Designing a minibinder against a JAB domain-containing protein

The target is a JAB domain-containing protein from Exiguobacterium: MTMVIDRSVETAIARLLQIGGRGPDPMETARRISDVYPTLRALSQASVHDLCKIEGMTKKKAEQLLAAFTIGIRYVEEPKASMPTIRSPQDAYELLRDELRLLNQEHFVCLYLNTKNQLIARKTLFVGGLNSSIVHPRDVFREALKLSAACFIAVHNHRRMDMFLFY

The starting binder is: MKEFPRKLHEGIFEVPDPDLLGFIRAFASKPNARWILIVIYENGAEIQVFRLSPVPGSNAVKAELLQSITIDDDDPYFRN

Predicted starting complex, target first:
């Protein structure tokens, strides 16, 4: 049971397959896709021919699915006009709030900024919920030094504001 | 808890882990070095901005609170 294609991705695939407003159950078709292709990388490399072997897929739907990967690859390859600039602590909150707010599990995210307040790295860590998993401040500061960061921002979606500097 | 900082006084922490102390000293030597804590909860956030200043001749570090912000998403002032 590999969850590289998780339920949220399956739902997105199903919505994409439903463009046009009809056809077989798109959620079932999306699930069949995830059964055949264990990772998004494997799916992105599939041919239209191979995708059409899956019940519920057509040439048109396969082409639509693969086009979505093309757009995503171009998005990743697009040169950032600039690295995001975080002008205030509120900007960091707005950058992360929708992602972190309603997660069921505790998340700890470190943002590292240069002297121009540009984001140079983002690291996601997990804290709590697991006895053997503790964010150690030594690792956070060591990474800041490796990156030559002028500022780091520790963002946490639970109510342990001082954990980093207290017991 | 032998590796975690301990509060000595308001805004002053003892850092018994020598590796961590060394990293804090190096980080704090940078111009305008800042440390920001953000806690995000269901309808808002708490934000604290600190400057860390190692105390010469000891393993203590001052954590100067520069700014404290409370965000309430239900307050129209903070709505985007």
């Amino acid at each position: 049971m590999t969850m590289v294609i998780d339920r949220s991705v399956e739902t997105a695939i199903a919505r994409l397959l439903q463009i046009g407003g009809r056809g077989p159950d798109p959620m079932e078709t999306a699930r069949r896709i995830s059964d055949v292709y264990p990772t998004l990388r494997a799916l992105s490399q599939a041919s239209v021919h191979d995708l059409c072997k899956i019940e519920g897929m057509t040439k048109k739907k396969a082409e639509q699915l693969l086009a979505a990967f093309t757009i995503g690859i171009r998005y990743v390859e697009e040169p950032k006009a600039s690295m995001p600039t975080i002008r205030s602590p509120q900007d960091a909150y707005e950058l992360l709030r929708d992602e972190l707010r309603l997660l069921n599990q505790e998340h700890f995210v470190c943002l590292y900024l240069n002297t121009k307040n540009q984001l140079i790295a983002r690291k996601t860590l997990f804290v709590g919920g697991l006895n053997s998993s503790i964010v150690h401040p030594r690792d956070v500061f060591r990474e800041a030094l490796k990156l030559s960061a002028a500022c780091f921002i520790a963002v946490h979606n639970h109510r342990r504001m001082d954990m980093f500097l207290f017991y | 808890m032998k590796e975690f900082p301990r509060k000595l006084h308001e805004g002053i922490f003892e850092v018994p882990d020598p590796d961590l102390l060394g990293f804090i000293r190096a980080f704090a030597s940078k111009p305008n070095a800042r440390w920001i804590l953000i806690v995000i909860y269901e309808n808002g956030a708490e934000i604290q901005v600190f400057r860390l200043s190692p105390v010469p001749g000891s393993n203590a570090v001052k954590a100067e609170l520069l700014q404290s912000i409370t965000i309430d998403d239900d307050d129209p002032y903070f709505r985007n």

All structures and outcomes here are computed predictions, and none has been measured.

What does V39I do at a binder strand position that only grazes target H156, H158 and R159? Predicted affinity holds about level, so the start remains the incumbent. I39 rests against target R159 and M161, to no evident benefit.

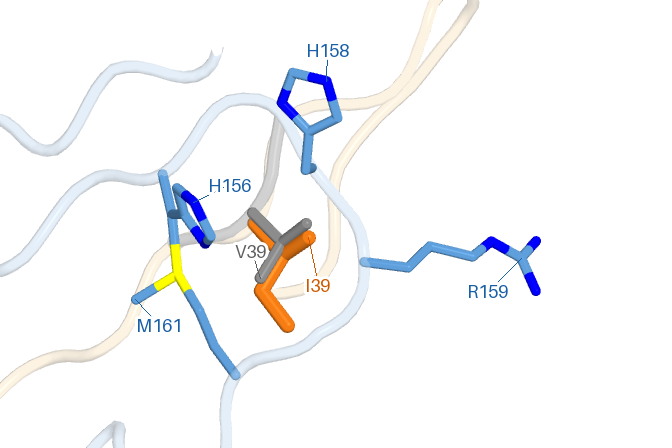
V39I near target H156, H158, R159 and M161, with the old side chain gray, the new one orange and target residues blue. Dashes in these pictures mark polar contacts in a single prediction; the text goes by what most predictions agree on, which may be fewer bonds.

How does F4Q+I40E+I47Y fare, given that binder F4 touches target I134 and P137, I40 meets target Y93, L100 and V155, and I47 meets target P89? The predicted loss is large, and the design cannot be placed reliably. Burying a charge at position 40 may be costly, though any of the mutations could contribute.

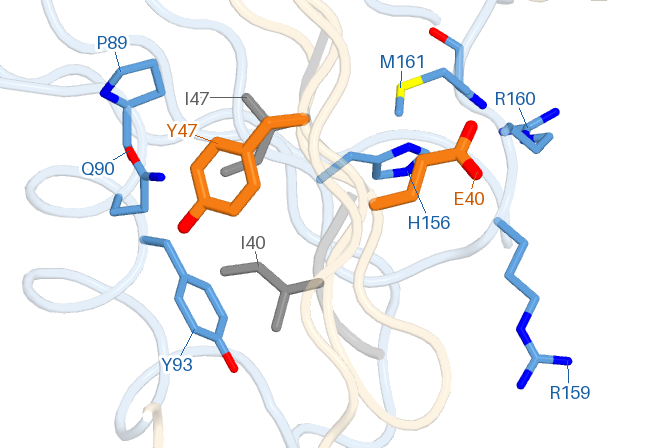
I40E and I47Y laid onto the earlier pose, near target P89, Y93 and H156.

What happens with D19E+W35I, where binder D19 lies against target R138, and W35 against target F152 and F164? Predicted affinity is essentially unchanged, and neither mutation is kept. The binder shifts, with E19 forming a salt bridge to target R138 and I35 touching target F141, so gains and losses may cancel.

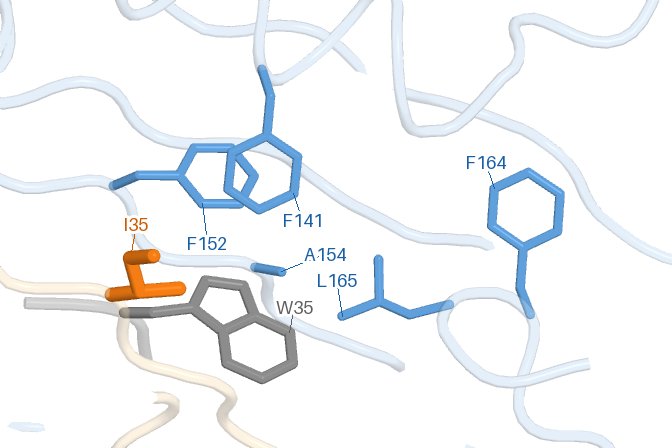
W35I beside target F141, F152 and F164.

Binder A33 and L37 only brush target A150 and A154, respectively, so what follows from A33E+L37R? This design is expected to be a much weaker binder. No dependable bound structure emerges, leaving no contacts to explain why.

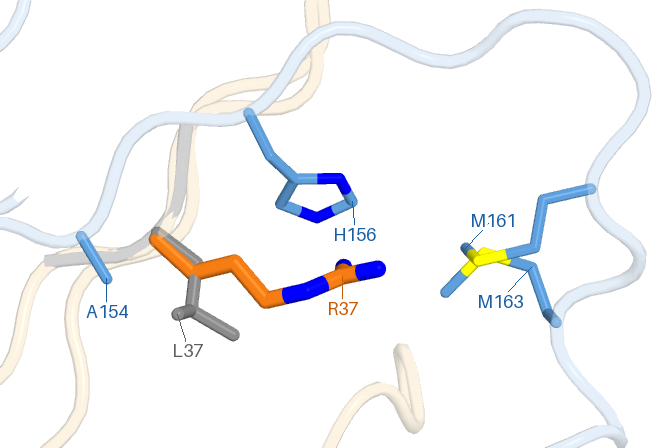
L37R near target A154, H156, M161 and M163.

What comes of F23L+V39D+V49E, when binder F23 contacts target R138, F141, R142 and L145, while V39 and V49 hardly reach the target? Predicted affinity increases, and this design becomes the incumbent. L23 keeps those partners except F141, E49 stays peripheral, and D39 forms a salt bridge and a hydrogen bond with target R160. An acid plausibly suits that basic stretch, but its effect is not isolated.

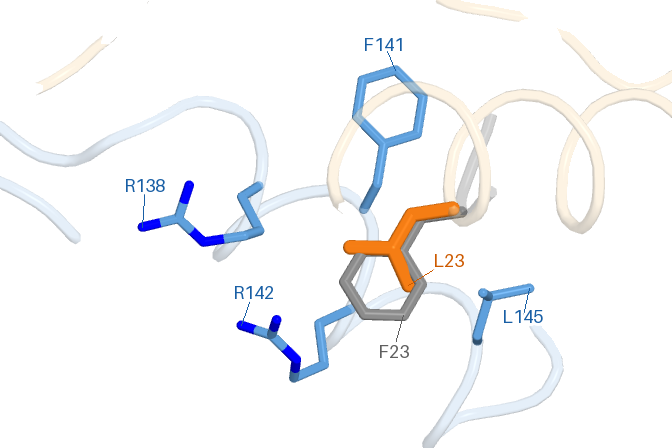
F23L against target R138, F141, R142 and L145.

What is the effect of F4D, in a binder loop touching target P137? The mutation is computed to be unfavorable. D4 finds no lasting partner, and binder P5 and F13 lose contact with target F164. A nonpolar side chain probably helps seat this loop.

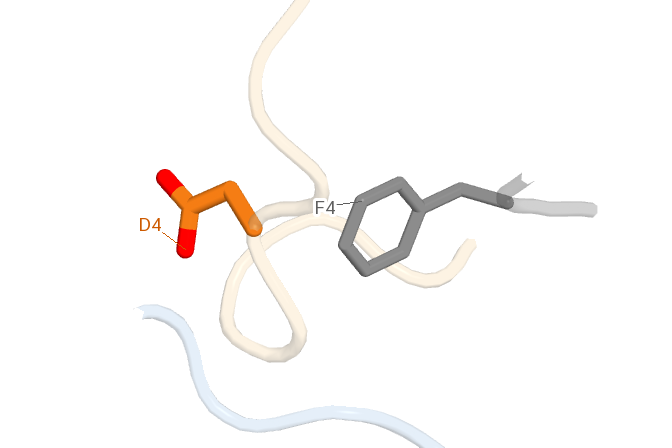
F4D with the old binder laid onto the new pose and no target residue close enough to draw.

How does Q48Y+F50I compare, given that binder Q48 hydrogen-bonds to target R160 and F50 touches target M163? Predicted affinity scarcely moves, and the incumbent stays. Neither new residue holds a steady target contact, suggesting that the old ones are dispensable.

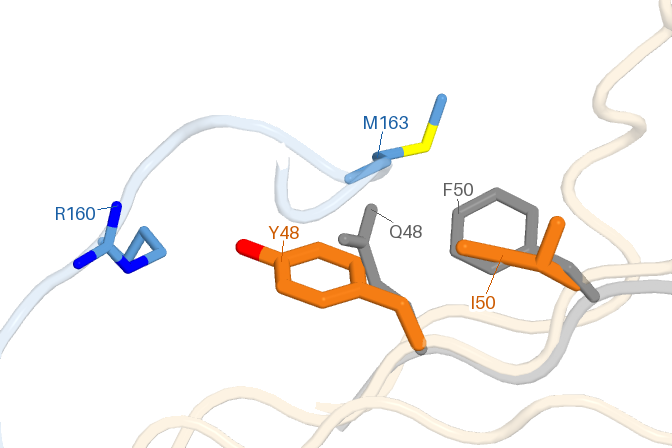
Q48Y and F50I near target R160 and M163.

Binder Y41 leans on target R159 and hydrogen-bonds through its backbone to target R101, so what does Y41L change? It is computed to be neutral and is not adopted. L41 preserves both interactions, so the aromatic ring appears unnecessary.

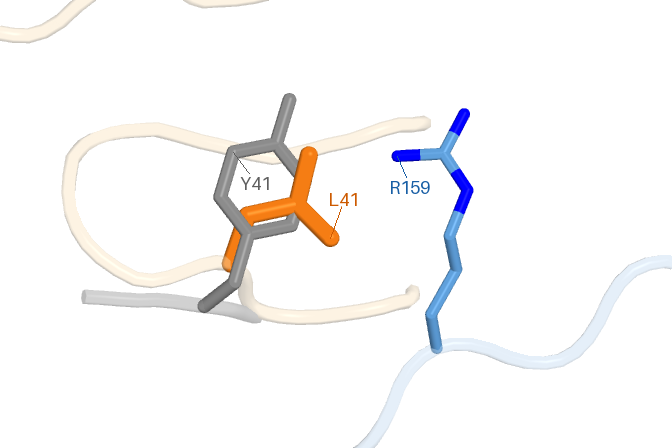
Y41L beside target R159.

What about I38Y, where the binder's isoleucine sits against target A92, I153 and V155? The result is a predicted loss. Y38 retains backbone pairing with target A154 and H156 and also reaches target P89 and Y93, yet contacts with target M163 and F164 disappear elsewhere. The larger ring may disturb the overall fit.

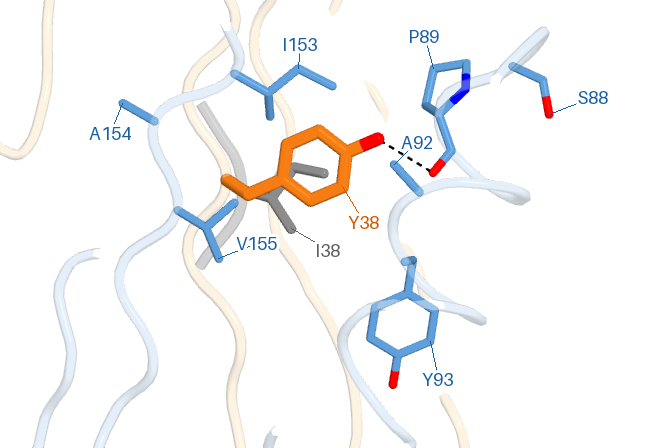
I38Y among target P89, A92, Y93, I153 and V155.

Where does I71W+D73A lead, when both original binder residues contact target Y93 and D73 also forms a salt bridge with target R101? Predicted affinity is about the same, leaving the incumbent in place. W71 skims target Q90 and A73 has no stable partner, but binder F78 now meets target Y93, perhaps compensating.

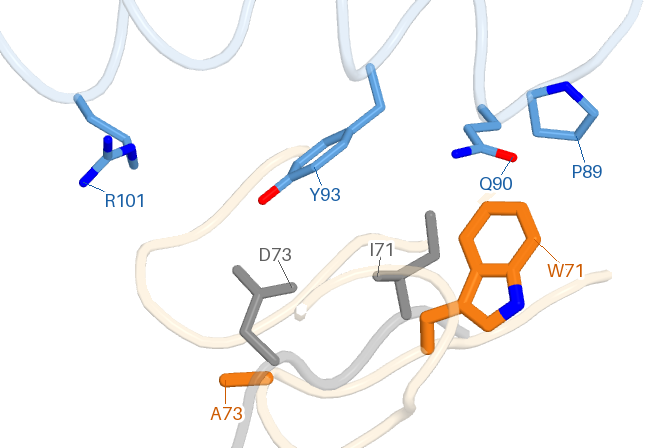
I71W and D73A near target Q90, Y93 and R101.

What does F4I+R34F+I40S do, with binder F4 on target P137, R34 on target C151 and F152, and I40 among target Y93, L96, L100 and V155? Predicted affinity decreases sharply. I4 disengages, F34 loses backbone pairing with target F152, and S40 stays paired but gives up the nonpolar patch. Each change could contribute.

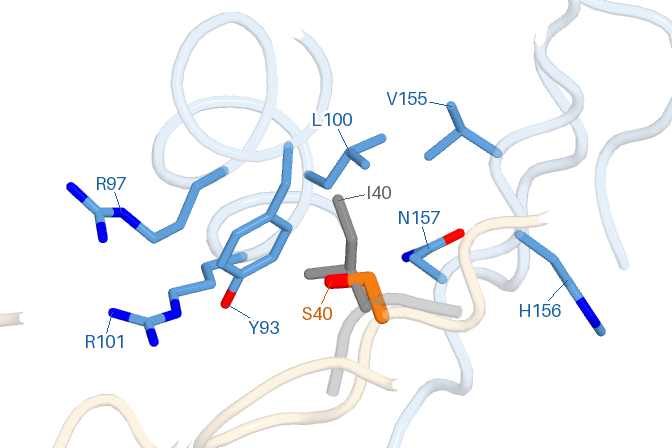
I40S near target Y93, L100, V155 and N157.

How is L37K+I38W received, where binder L37 now touches target R160 and M163, and I38 touches target A92, I153 and V155? The pair is computed to be strongly unfavorable. The binder shifts, K37 only grazes target A154, and W38 additionally reaches target Y93. Bulk at 38 and positive charge near target R160 are both plausible causes.

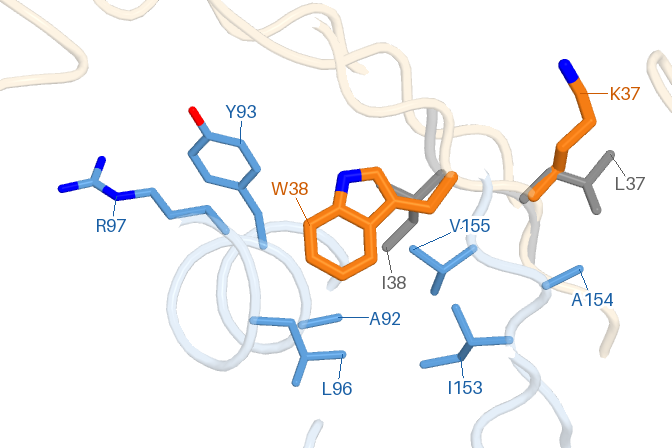
L37K and I38W near target A92, Y93, I153, A154 and V155.

What results from W35L+I40Y, with binder W35 against target F141, F152, M163 and F166, and I40 in the patch around target L100? There is no clear predicted gain or loss, so the incumbent stands. L35 contacts target F152, L165 and F166, while Y40 covers the patch and hydrogen-bonds to the backbone of target A92 and Y93. Both sites seem to accept other largely nonpolar side chains.

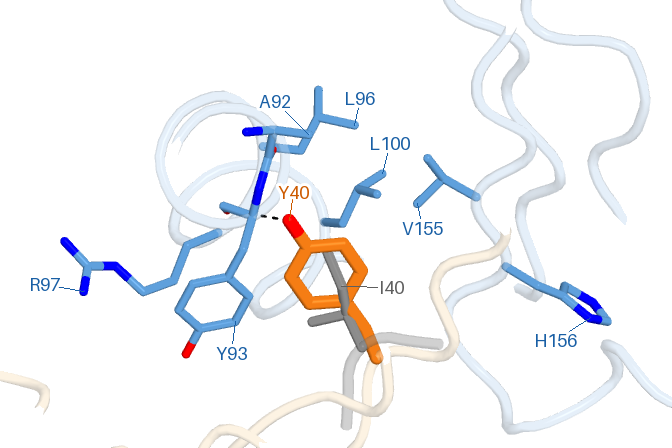
I40Y among target A92, Y93, L96, L100 and V155.

Binder A33 brushes target A150 and A45 touches target Y93, so how does A33L+A45L turn out? It brings a large predicted loss. The leucines find no new partners, while binder F27, I36 and I38 lose contact with target A150, P89 and A92, respectively. The added bulk may prevent close seating.

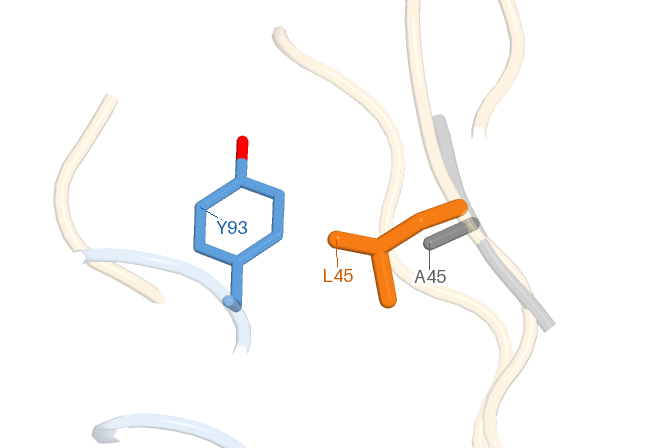
A45L beside target Y93.

What of R34T+I40N, at binder positions whose backbones pair with target F152 and H156? This design is expected to be a weaker binder. T34 hardly reaches target F152 and N40 has no persistent contact, which suggests that the strand loosens at both ends.

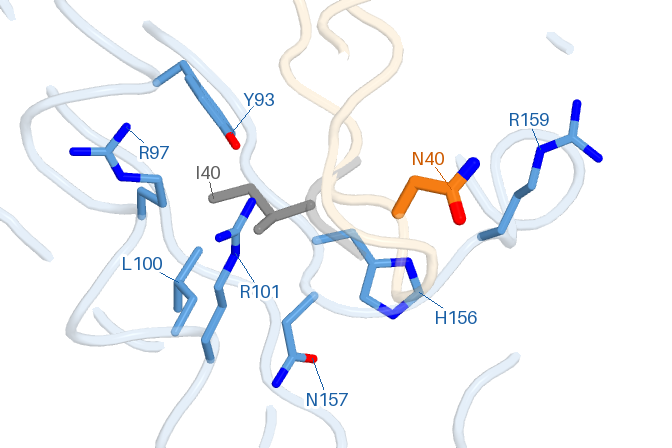
I40N near target Y93, L100, R101 and H156.

How does A33K+Q48E fare, replacing a glancing contact with target A150 and a hydrogen bond to target R160? Predicted affinity decreases. K33 touches target A150 and hydrogen-bonds to the backbone of target A149, while E48 has no steady partner. Position 48 also loses its bond in the neutral Q48Y+F50I design, so suspicion falls on K33, though its contacts do not explain the result.

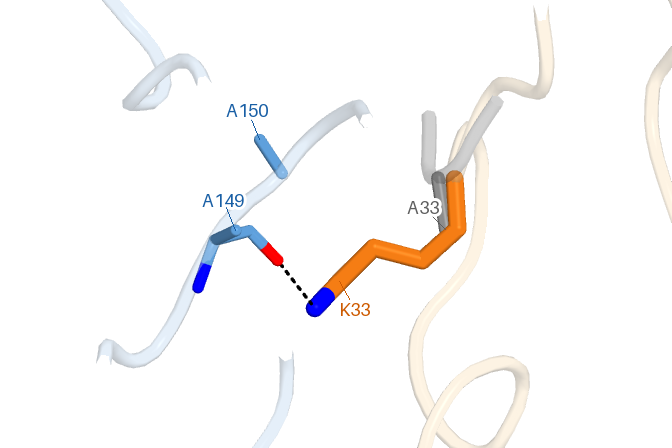
A33K beside target A149 and A150.

What happens with R6M+D19E, when binder R6 has no stable target contact and D19 now only skims target R138? The pair is computed to be favorable and gives the new incumbent. M6 nestles among target F108, V135, P137, V140 and F152, and E19 forms salt bridges with target R138 and R142. Nonpolar burial and charge pairing may both help, but their shares are unknown.

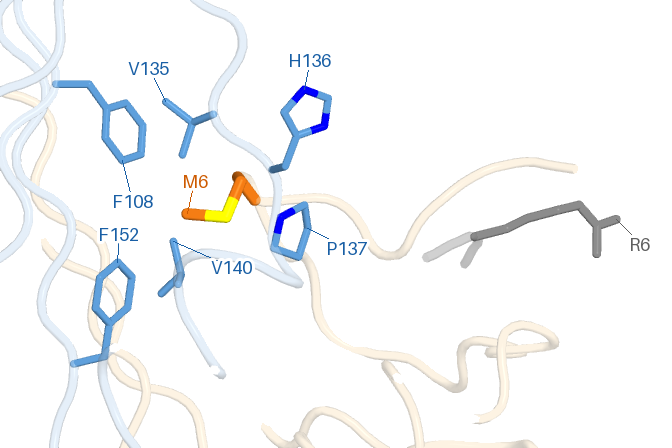
R6M with the old binder laid onto the new pose, near target F108, V135, P137, V140 and F152.

What does W35I do alone, now that binder W35 contacts target V140, F141 and F152? It yields a predicted gain and is kept. I35 still touches target F141 and F152, while binder M6 trades target F108 for F141 and binder P5 takes up F108. Since D19E+W35I is neutral in the starting design, the benefit probably depends on the surroundings, perhaps because isoleucine leaves room for M6.

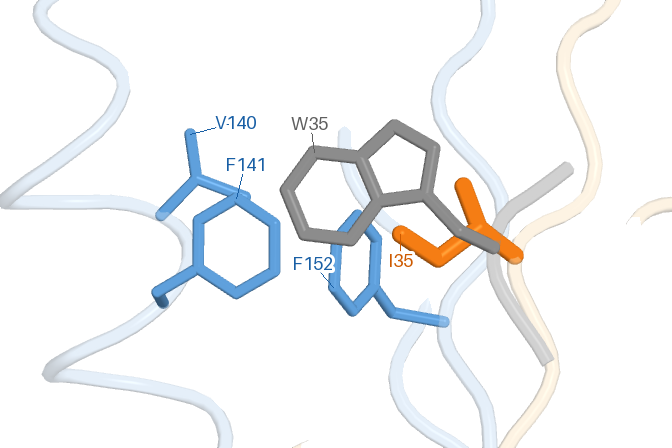
W35I beside target V140, F141 and F152.

The best design overall carries R6M+D19E+F23L+W35I+V39D+V49E. It has a confidently modelled interface and is expected to be a much stronger binder than the start.

Its sequence is: MKEFPMKLHEGIFEVPDPELLGLIRAFASKPNARIILIDIYENGAEIQEFRLSPVPGSNAVKAELLQSITIDDDDPYFRN

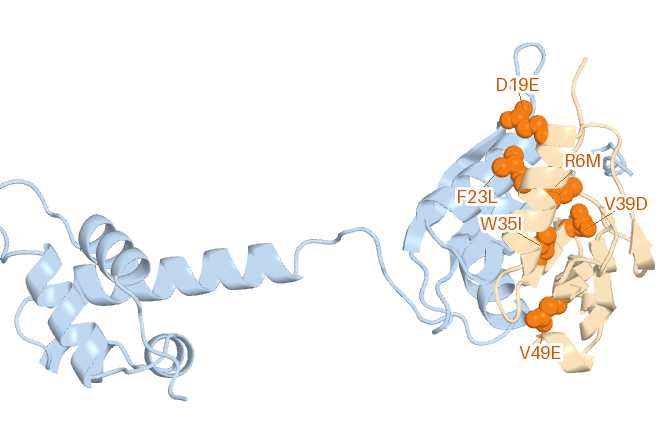
The whole final complex, with the target pale blue, the binder pale orange and side chains that differ from the start as orange spheres.

The predictions favor a binder strand, residues 34 to 40, that pairs its backbone with the target from A150 to H158 and presents nonpolar side chains at 35, 36, 38 and 40. Isoleucine fills all four positions in the best design, and tyrosine also appears tolerable at 40. A binder helix adds L20, L23, I24 and F27 against the target helix around F141, with binder M6 covering nonpolar surface nearby. Acids at binder 17 and 19 complement target R138 and R142, and another fits at 39 near target H158, although the acids are never tested singly.

The predictions disfavor aspartate at binder position 4 and a bulky aromatic ring at 38. With less certainty, because these mutations come in combinations, they also argue against small polar or acidic residues at 40, positive charge at 37, replacing R34, and enlarging A33 or A45. Binder positions 41, 48, 50, 71 and 73 appear more forgiving.